Biochemist: The target is a four helix bundle protein from Bacteroidota: MDFNQLFRDRTKNFSISIIKSLSSLPYSDALSIIRKQIIRSSTSVAANYRAVARARSEKERFAKICIVVEEIDETQLWLEIIEELGYLSPENILNLKSECEELVKVMTTYKFKLSQNKTE

The starting design is a 69-residue minibinder: PSREEIVRNDIVEALQNRKDKNLQLADKIDAVIDSGKAPSDQAVQELRNEKDNALEAASVYQELIDGVQ

Folding the sequences together gives this model.
Amino acid sequence: MDFNQLFRDRTKNFSISIIKSLSSLPYSDALSIIRKQIIRSSTSVAANYRAVARARSEKERFAKICIVVEEIDETQLWLEIIEELGYLSPENILNLKSECEELVKVMTTYKFKLSQNKTE
Amino acid sequence: PSREEIVRNDIVEALQNRKDKNLQLADKIDAVIDSGKAPSDQAVQELRNEKDNALEAASVYQELIDGVQ
Repeated sequence: MDFNQLFRDRTKNFSISIIKSLSSLPYSDALSIIRKQIIRSSTSVAANYRAVARARSEKERFAKICIVVEEIDETQLWLEIIEELGYLSPENILNLKSECEELVKVMTTYKFKLSQNKTE
Repeated sequence: PSREEIVRNDIVEALQNRKDKNLQLADKIDAVIDSGKAPSDQAVQELRNEKDNALEAASVYQELIDGVQ
């Protein structure tokens, strides 16, 4: 499985993990807002990573990876808020944060590599 | 509706909104291409690429909606 296929799957699976974790929580006005925001940002990571993989120029690829990095950073913020408010068990939030941190590192590194190439 | 149903409906609504935004983008791109206002063949090709990206995103959102319901 090549790098693009691996992270297409990994970003999708991450968004599914977030949806599943937040689906198990009860309704409240605060959770409704937070749930919608993190679902938007995490699924946007998955959707925009597919645009990275499909990009037909290095300039297009760099533009799309910038969006991916922005969205994964926002997803990390929402996980920090969820942790601070105590909505998920320590085990569940640690697992989500760990995967999110890995994705931040991978996508930031990929963006950096593309920034060295986009002048073409 | 049960509390679990309300939560599921909130999730589906969020995903549906993202899907619809991408389908609307694809429609707007078609309108620009069909108007002949794109300034070059290269610009048309870039618009087609963006339409393809929007449709792929809509497909992902639909897959996620199906998995929730």

Where do they meet?

Structural biologist: Binder helix 1 runs from target Y27, in a loop, past K36, I39 and R40. Helix 2 covers target K12, T43 and R50 and reaches R56. The site mixes nonpolar patches with many positive charges. All structures and outcomes here are computed predictions, untested by experiment.

Biochemist: The first step is L15F. Is its effect on affinity positive, negative or null?

Structural biologist: Strongly negative, as predicted. The leucine, on helix 1, rests against target I19 and I39. Phenylalanine may be too bulky there, but the variant cannot be placed reliably.

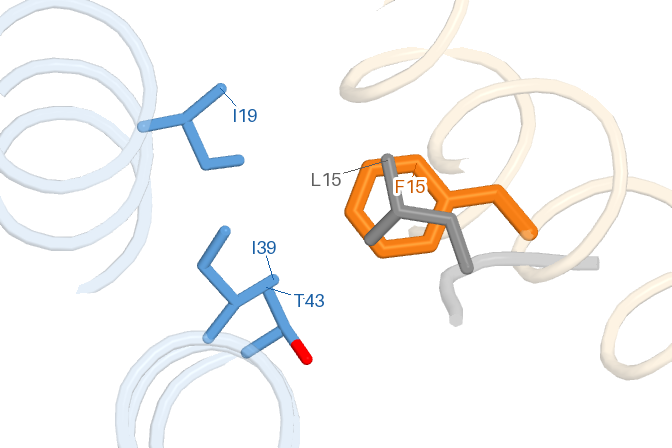
L15F near target I19, I39 and T43, with the old side chain gray, the new one orange and target residues blue. In every panel, a dashed line is a polar contact in that particular model; the text follows the consensus of the predictions, so the two can differ.

Biochemist: Does L15V retain less affinity than the starting design?

Structural biologist: Yes, it is predicted to retain less. Its placement is also uncertain, though valine may be too short to reach the target isoleucines. Leucine stays.

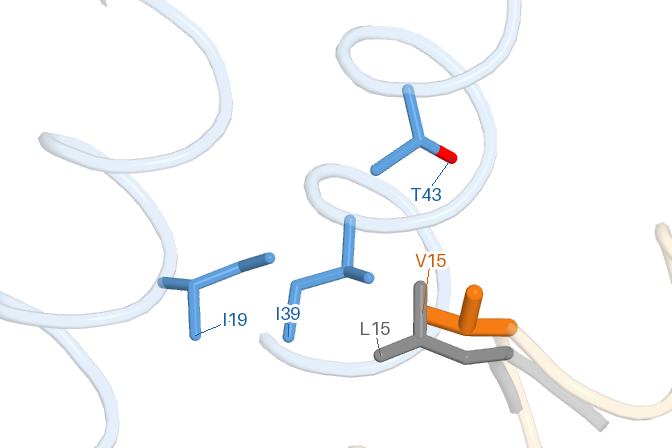
L15V near target I19, I39 and T43.

Biochemist: Does R3E improve binding?

Structural biologist: Yes, a large predicted improvement, and it is carried forward. Arginine, early in helix 1, has no stable partner. Glutamate lies against target P26 and Y27 and hydrogen-bonds to the Y27 backbone, probably anchoring this end.

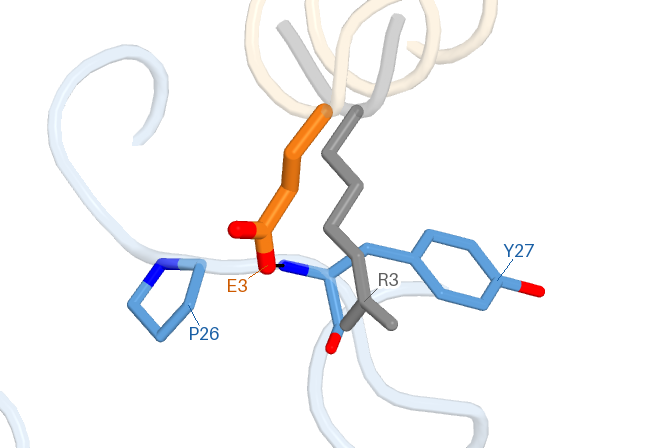
R3E beside target P26 and Y27.

Biochemist: Does N49W loosen the hold of the best design so far?

Structural biologist: No, the modelled hold is about the same. On helix 2, asparagine hydrogen-bonds to target R56 and E60. Tryptophan instead touches A51, A55, E60 and K64 and bonds to the R54 backbone. The trade appears even, and asparagine stays.

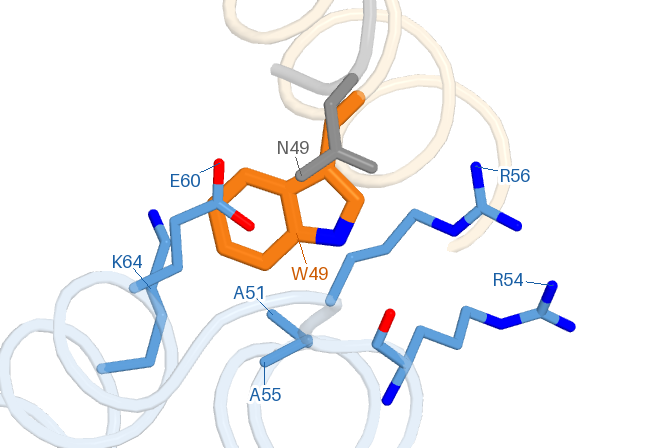
N49W among target A51, R54, A55, R56, E60 and K64.

Biochemist: Tell me plainly whether A14V helps or harms binding.

Structural biologist: It helps in the prediction, and is kept. Alanine on helix 1 touches only target K36, while valine also reaches R40, plausibly covering the nonpolar stems of both. Other contacts shift too, including loss of binder E3's backbone bond, so the cause may not be purely local.

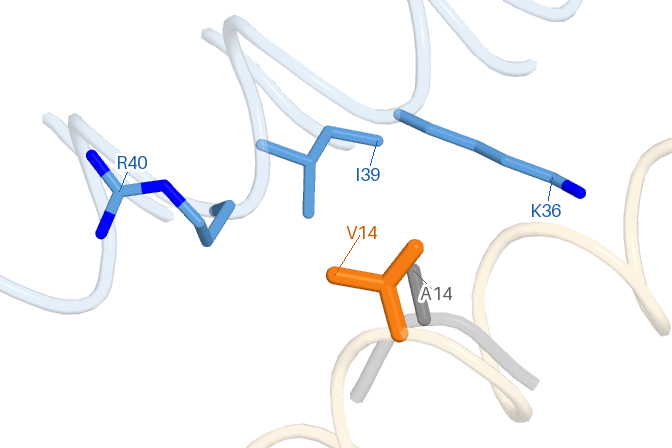
A14V beside target K36, I39 and R40.

Biochemist: What effect does E56D have on affinity?

Structural biologist: Essentially none is predicted, so glutamate stays. The shorter acid on helix 2 gives up packing against target R50 and R54 but keeps the R50 salt bridge, which may matter more.

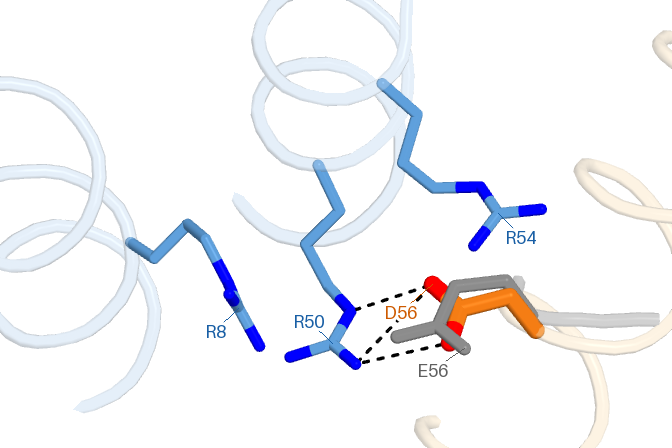
E56D near target R8, R50 and R54.

Biochemist: Does E50L retain less affinity than the best design so far?

Structural biologist: Yes, its computed affinity is lower. This helix 2 glutamate pairs with target K64, despite lying near the like charge of target E60. Leucine finds no lasting contact, suggesting that the salt bridge outweighs the repulsion.

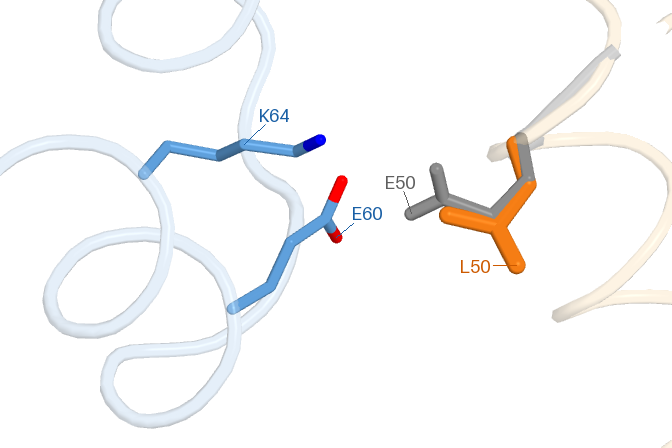
E50L near target E60 and K64.

Biochemist: Is R18M an improvement?

Structural biologist: No, predicted binding is about level. Methionine on helix 1 replaces a repulsion from target R40 with packing against it. That looks favorable, so the contacts do not explain the result. Arginine remains.

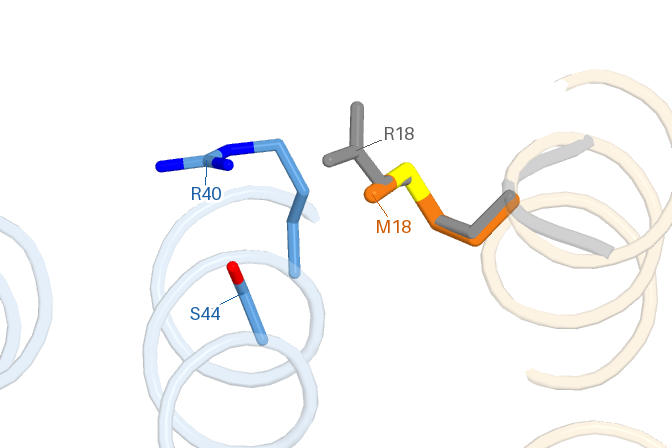
R18M beside target R40 and S44.

Biochemist: Does I6V reduce the binder's hold?

Structural biologist: No, the expected hold barely changes. Both side chains lean on target Y27 from helix 1, so the extra carbon seems dispensable. The substitution is not adopted.

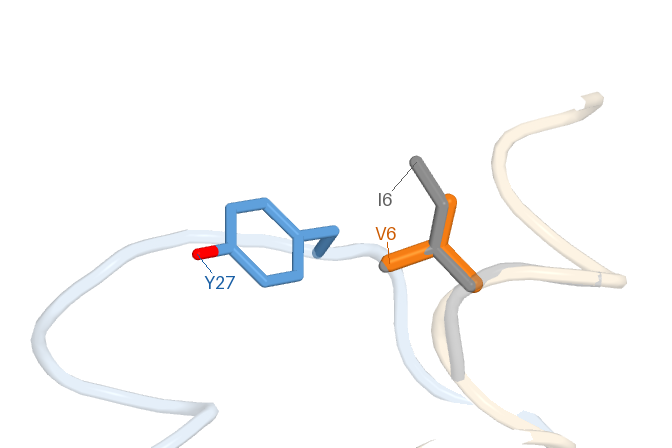
I6V beside target Y27.

Biochemist: Does D10L help or harm?

Structural biologist: It greatly harms predicted binding. Aspartate on helix 1 hydrogen-bonds to target S32 and forms a salt bridge with K36. Leucine can do neither and touches only Y27, apparently poor compensation.

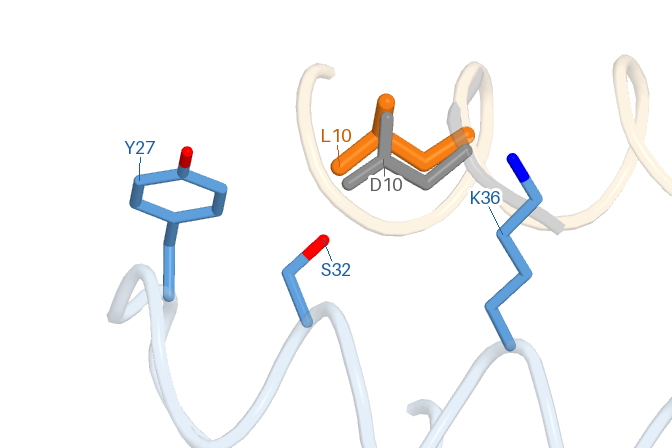
D10L near target Y27, S32 and K36.

Biochemist: Is the effect of E63Q positive, negative or null?

Structural biologist: Roughly null, as modelled. Late in helix 2, a salt bridge to target K12 becomes a hydrogen bond, which seems to serve equally well. Glutamate stays.

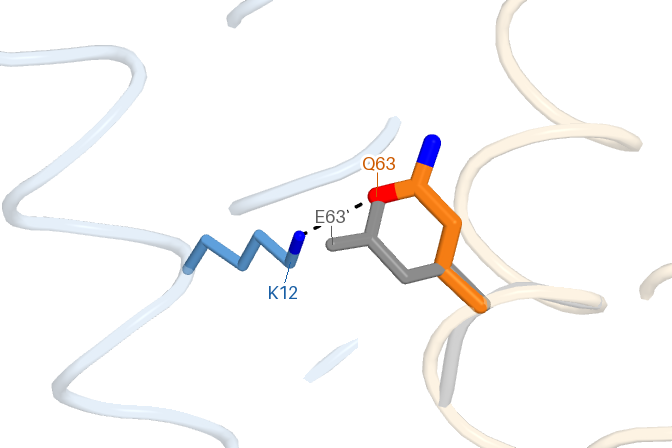
E63Q beside target K12.

Biochemist: Does the D52L variant lose affinity?

Structural biologist: No, it is predicted to retain about the same. Leucine on helix 2 packs against target R54 in place of a salt bridge, while binder E56 picks up bridges to target R8 and R54, perhaps compensating. Aspartate is retained.

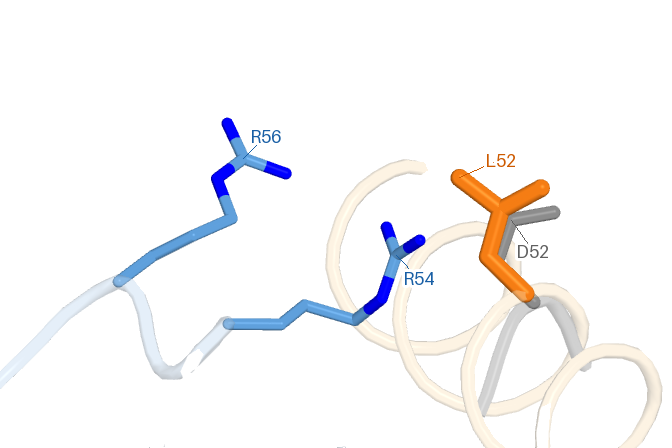
D52L near target R54 and R56.

Biochemist: Does V60F represent an improvement?

Structural biologist: Yes, predicted binding improves, making this the best design so far. Valine on helix 2 reaches only target R50. The ring also meets K12, T43, A46 and A47, probably filling space left open by the two small alanines.

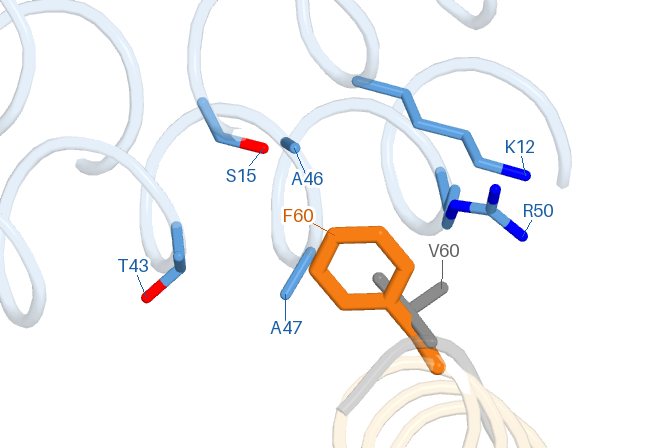
V60F among target K12, T43, A46, A47 and R50.

Biochemist: Does Y61T weaken the hold?

Structural biologist: Yes, the computed hold is reduced. Tyrosine covers target T43 and A47, whereas threonine makes no steady contact, and neighboring binder F60 loses T43 too. Binder R18 gains contacts with target T43 and S44, apparently too little to replace the ring.

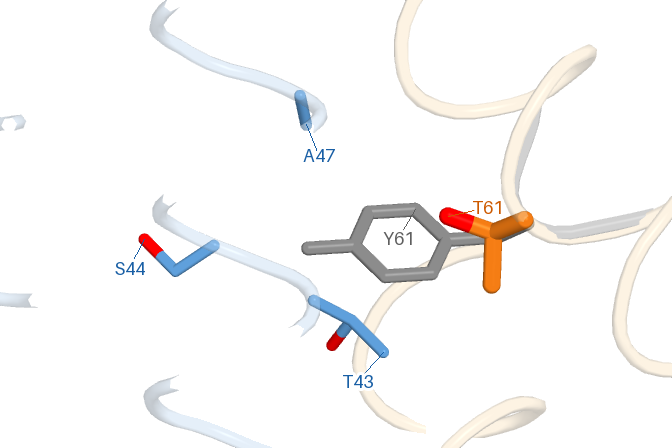
Y61T near target T43, S44 and A47.

Biochemist: Plainly, does V7I help or harm?

Structural biologist: Neither, really, in the prediction. Isoleucine on helix 1 keeps target Y27 and R35 but loses S23. The added bulk finds no new partner, and valine stays.

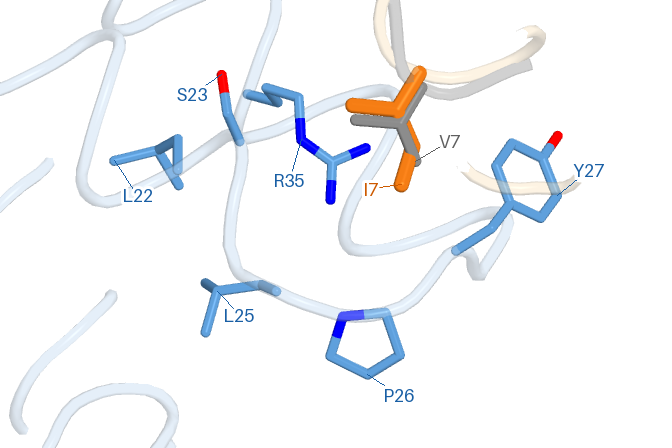
V7I near target S23, Y27 and R35.

Biochemist: Which way does F60I move affinity, if at all?

Structural biologist: Downward, by prediction. Isoleucine only grazes target R50 and loses the ring's other partners. Together with valine, this suggests that the position needs reach and breadth as well as hydrophobicity.

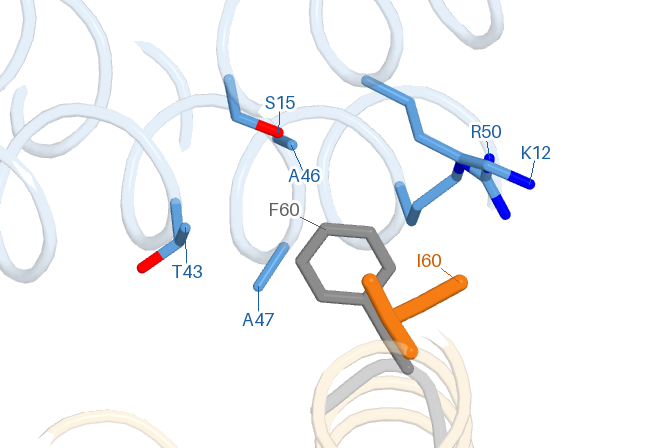
F60I among target K12, T43, A46, A47 and R50.

Biochemist: Does E13S retain less affinity than the best design so far?

Structural biologist: No, about the same is expected. Serine on helix 1 gives up a salt bridge and scarcely brushes target K36. Binder D10 also pairs with that lysine, which may make this bridge redundant. Glutamate stays.

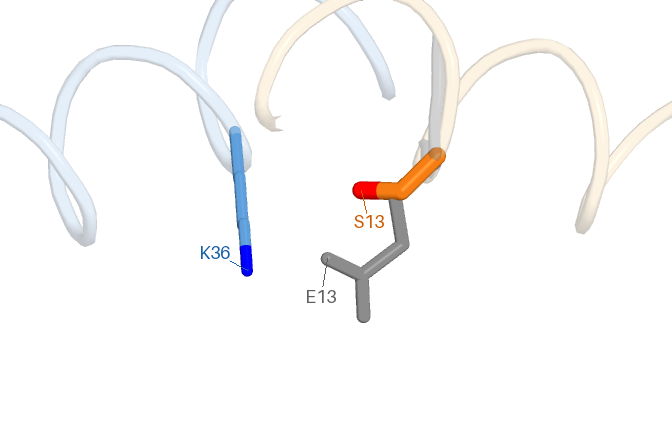
E13S beside target K36.

Biochemist: Which design ranks highest overall?

Structural biologist: The one carrying R3E, A14V and V60F, predicted to bind far better than the start: PSEEEIVRNDIVEVLQNRKDKNLQLADKIDAVIDSGKAPSDQAVQELRNEKDNALEAASFYQELIDGVQ

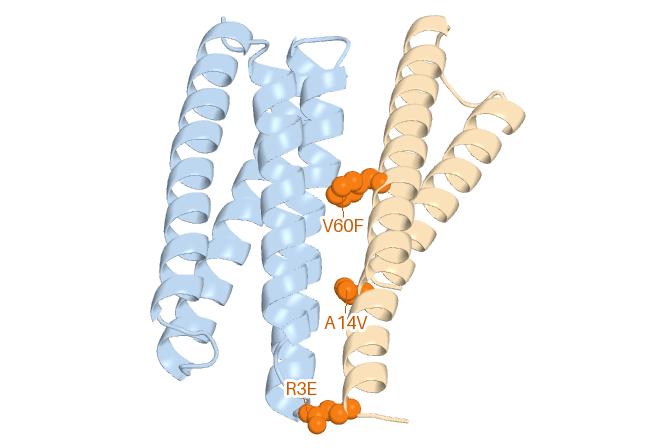
The final complex, with the target pale blue, the binder pale orange and side chains that differ from the start as orange spheres.

Biochemist: What does this target want from a binder?

Structural biologist: On helix 1, the predictions favor glutamate at position 3 against the target's Y27 loop, aspartate at 10 for target S32 and K36, valine over alanine at 14, and leucine at 15. On helix 2, they favor aromatic rings at 60 and 61 over target T43 and A47, and glutamate over leucine at 50.

Binder positions 6, 7, 13, 18, 49, 52, 56 and 63 each tolerate the one alternative tried, so an extra contact or salt bridge does not always count. The predictions argue against replacing the acids at 10 or 50 with leucine, putting phenylalanine or valine at 15, and trading either ring for a smaller branched side chain.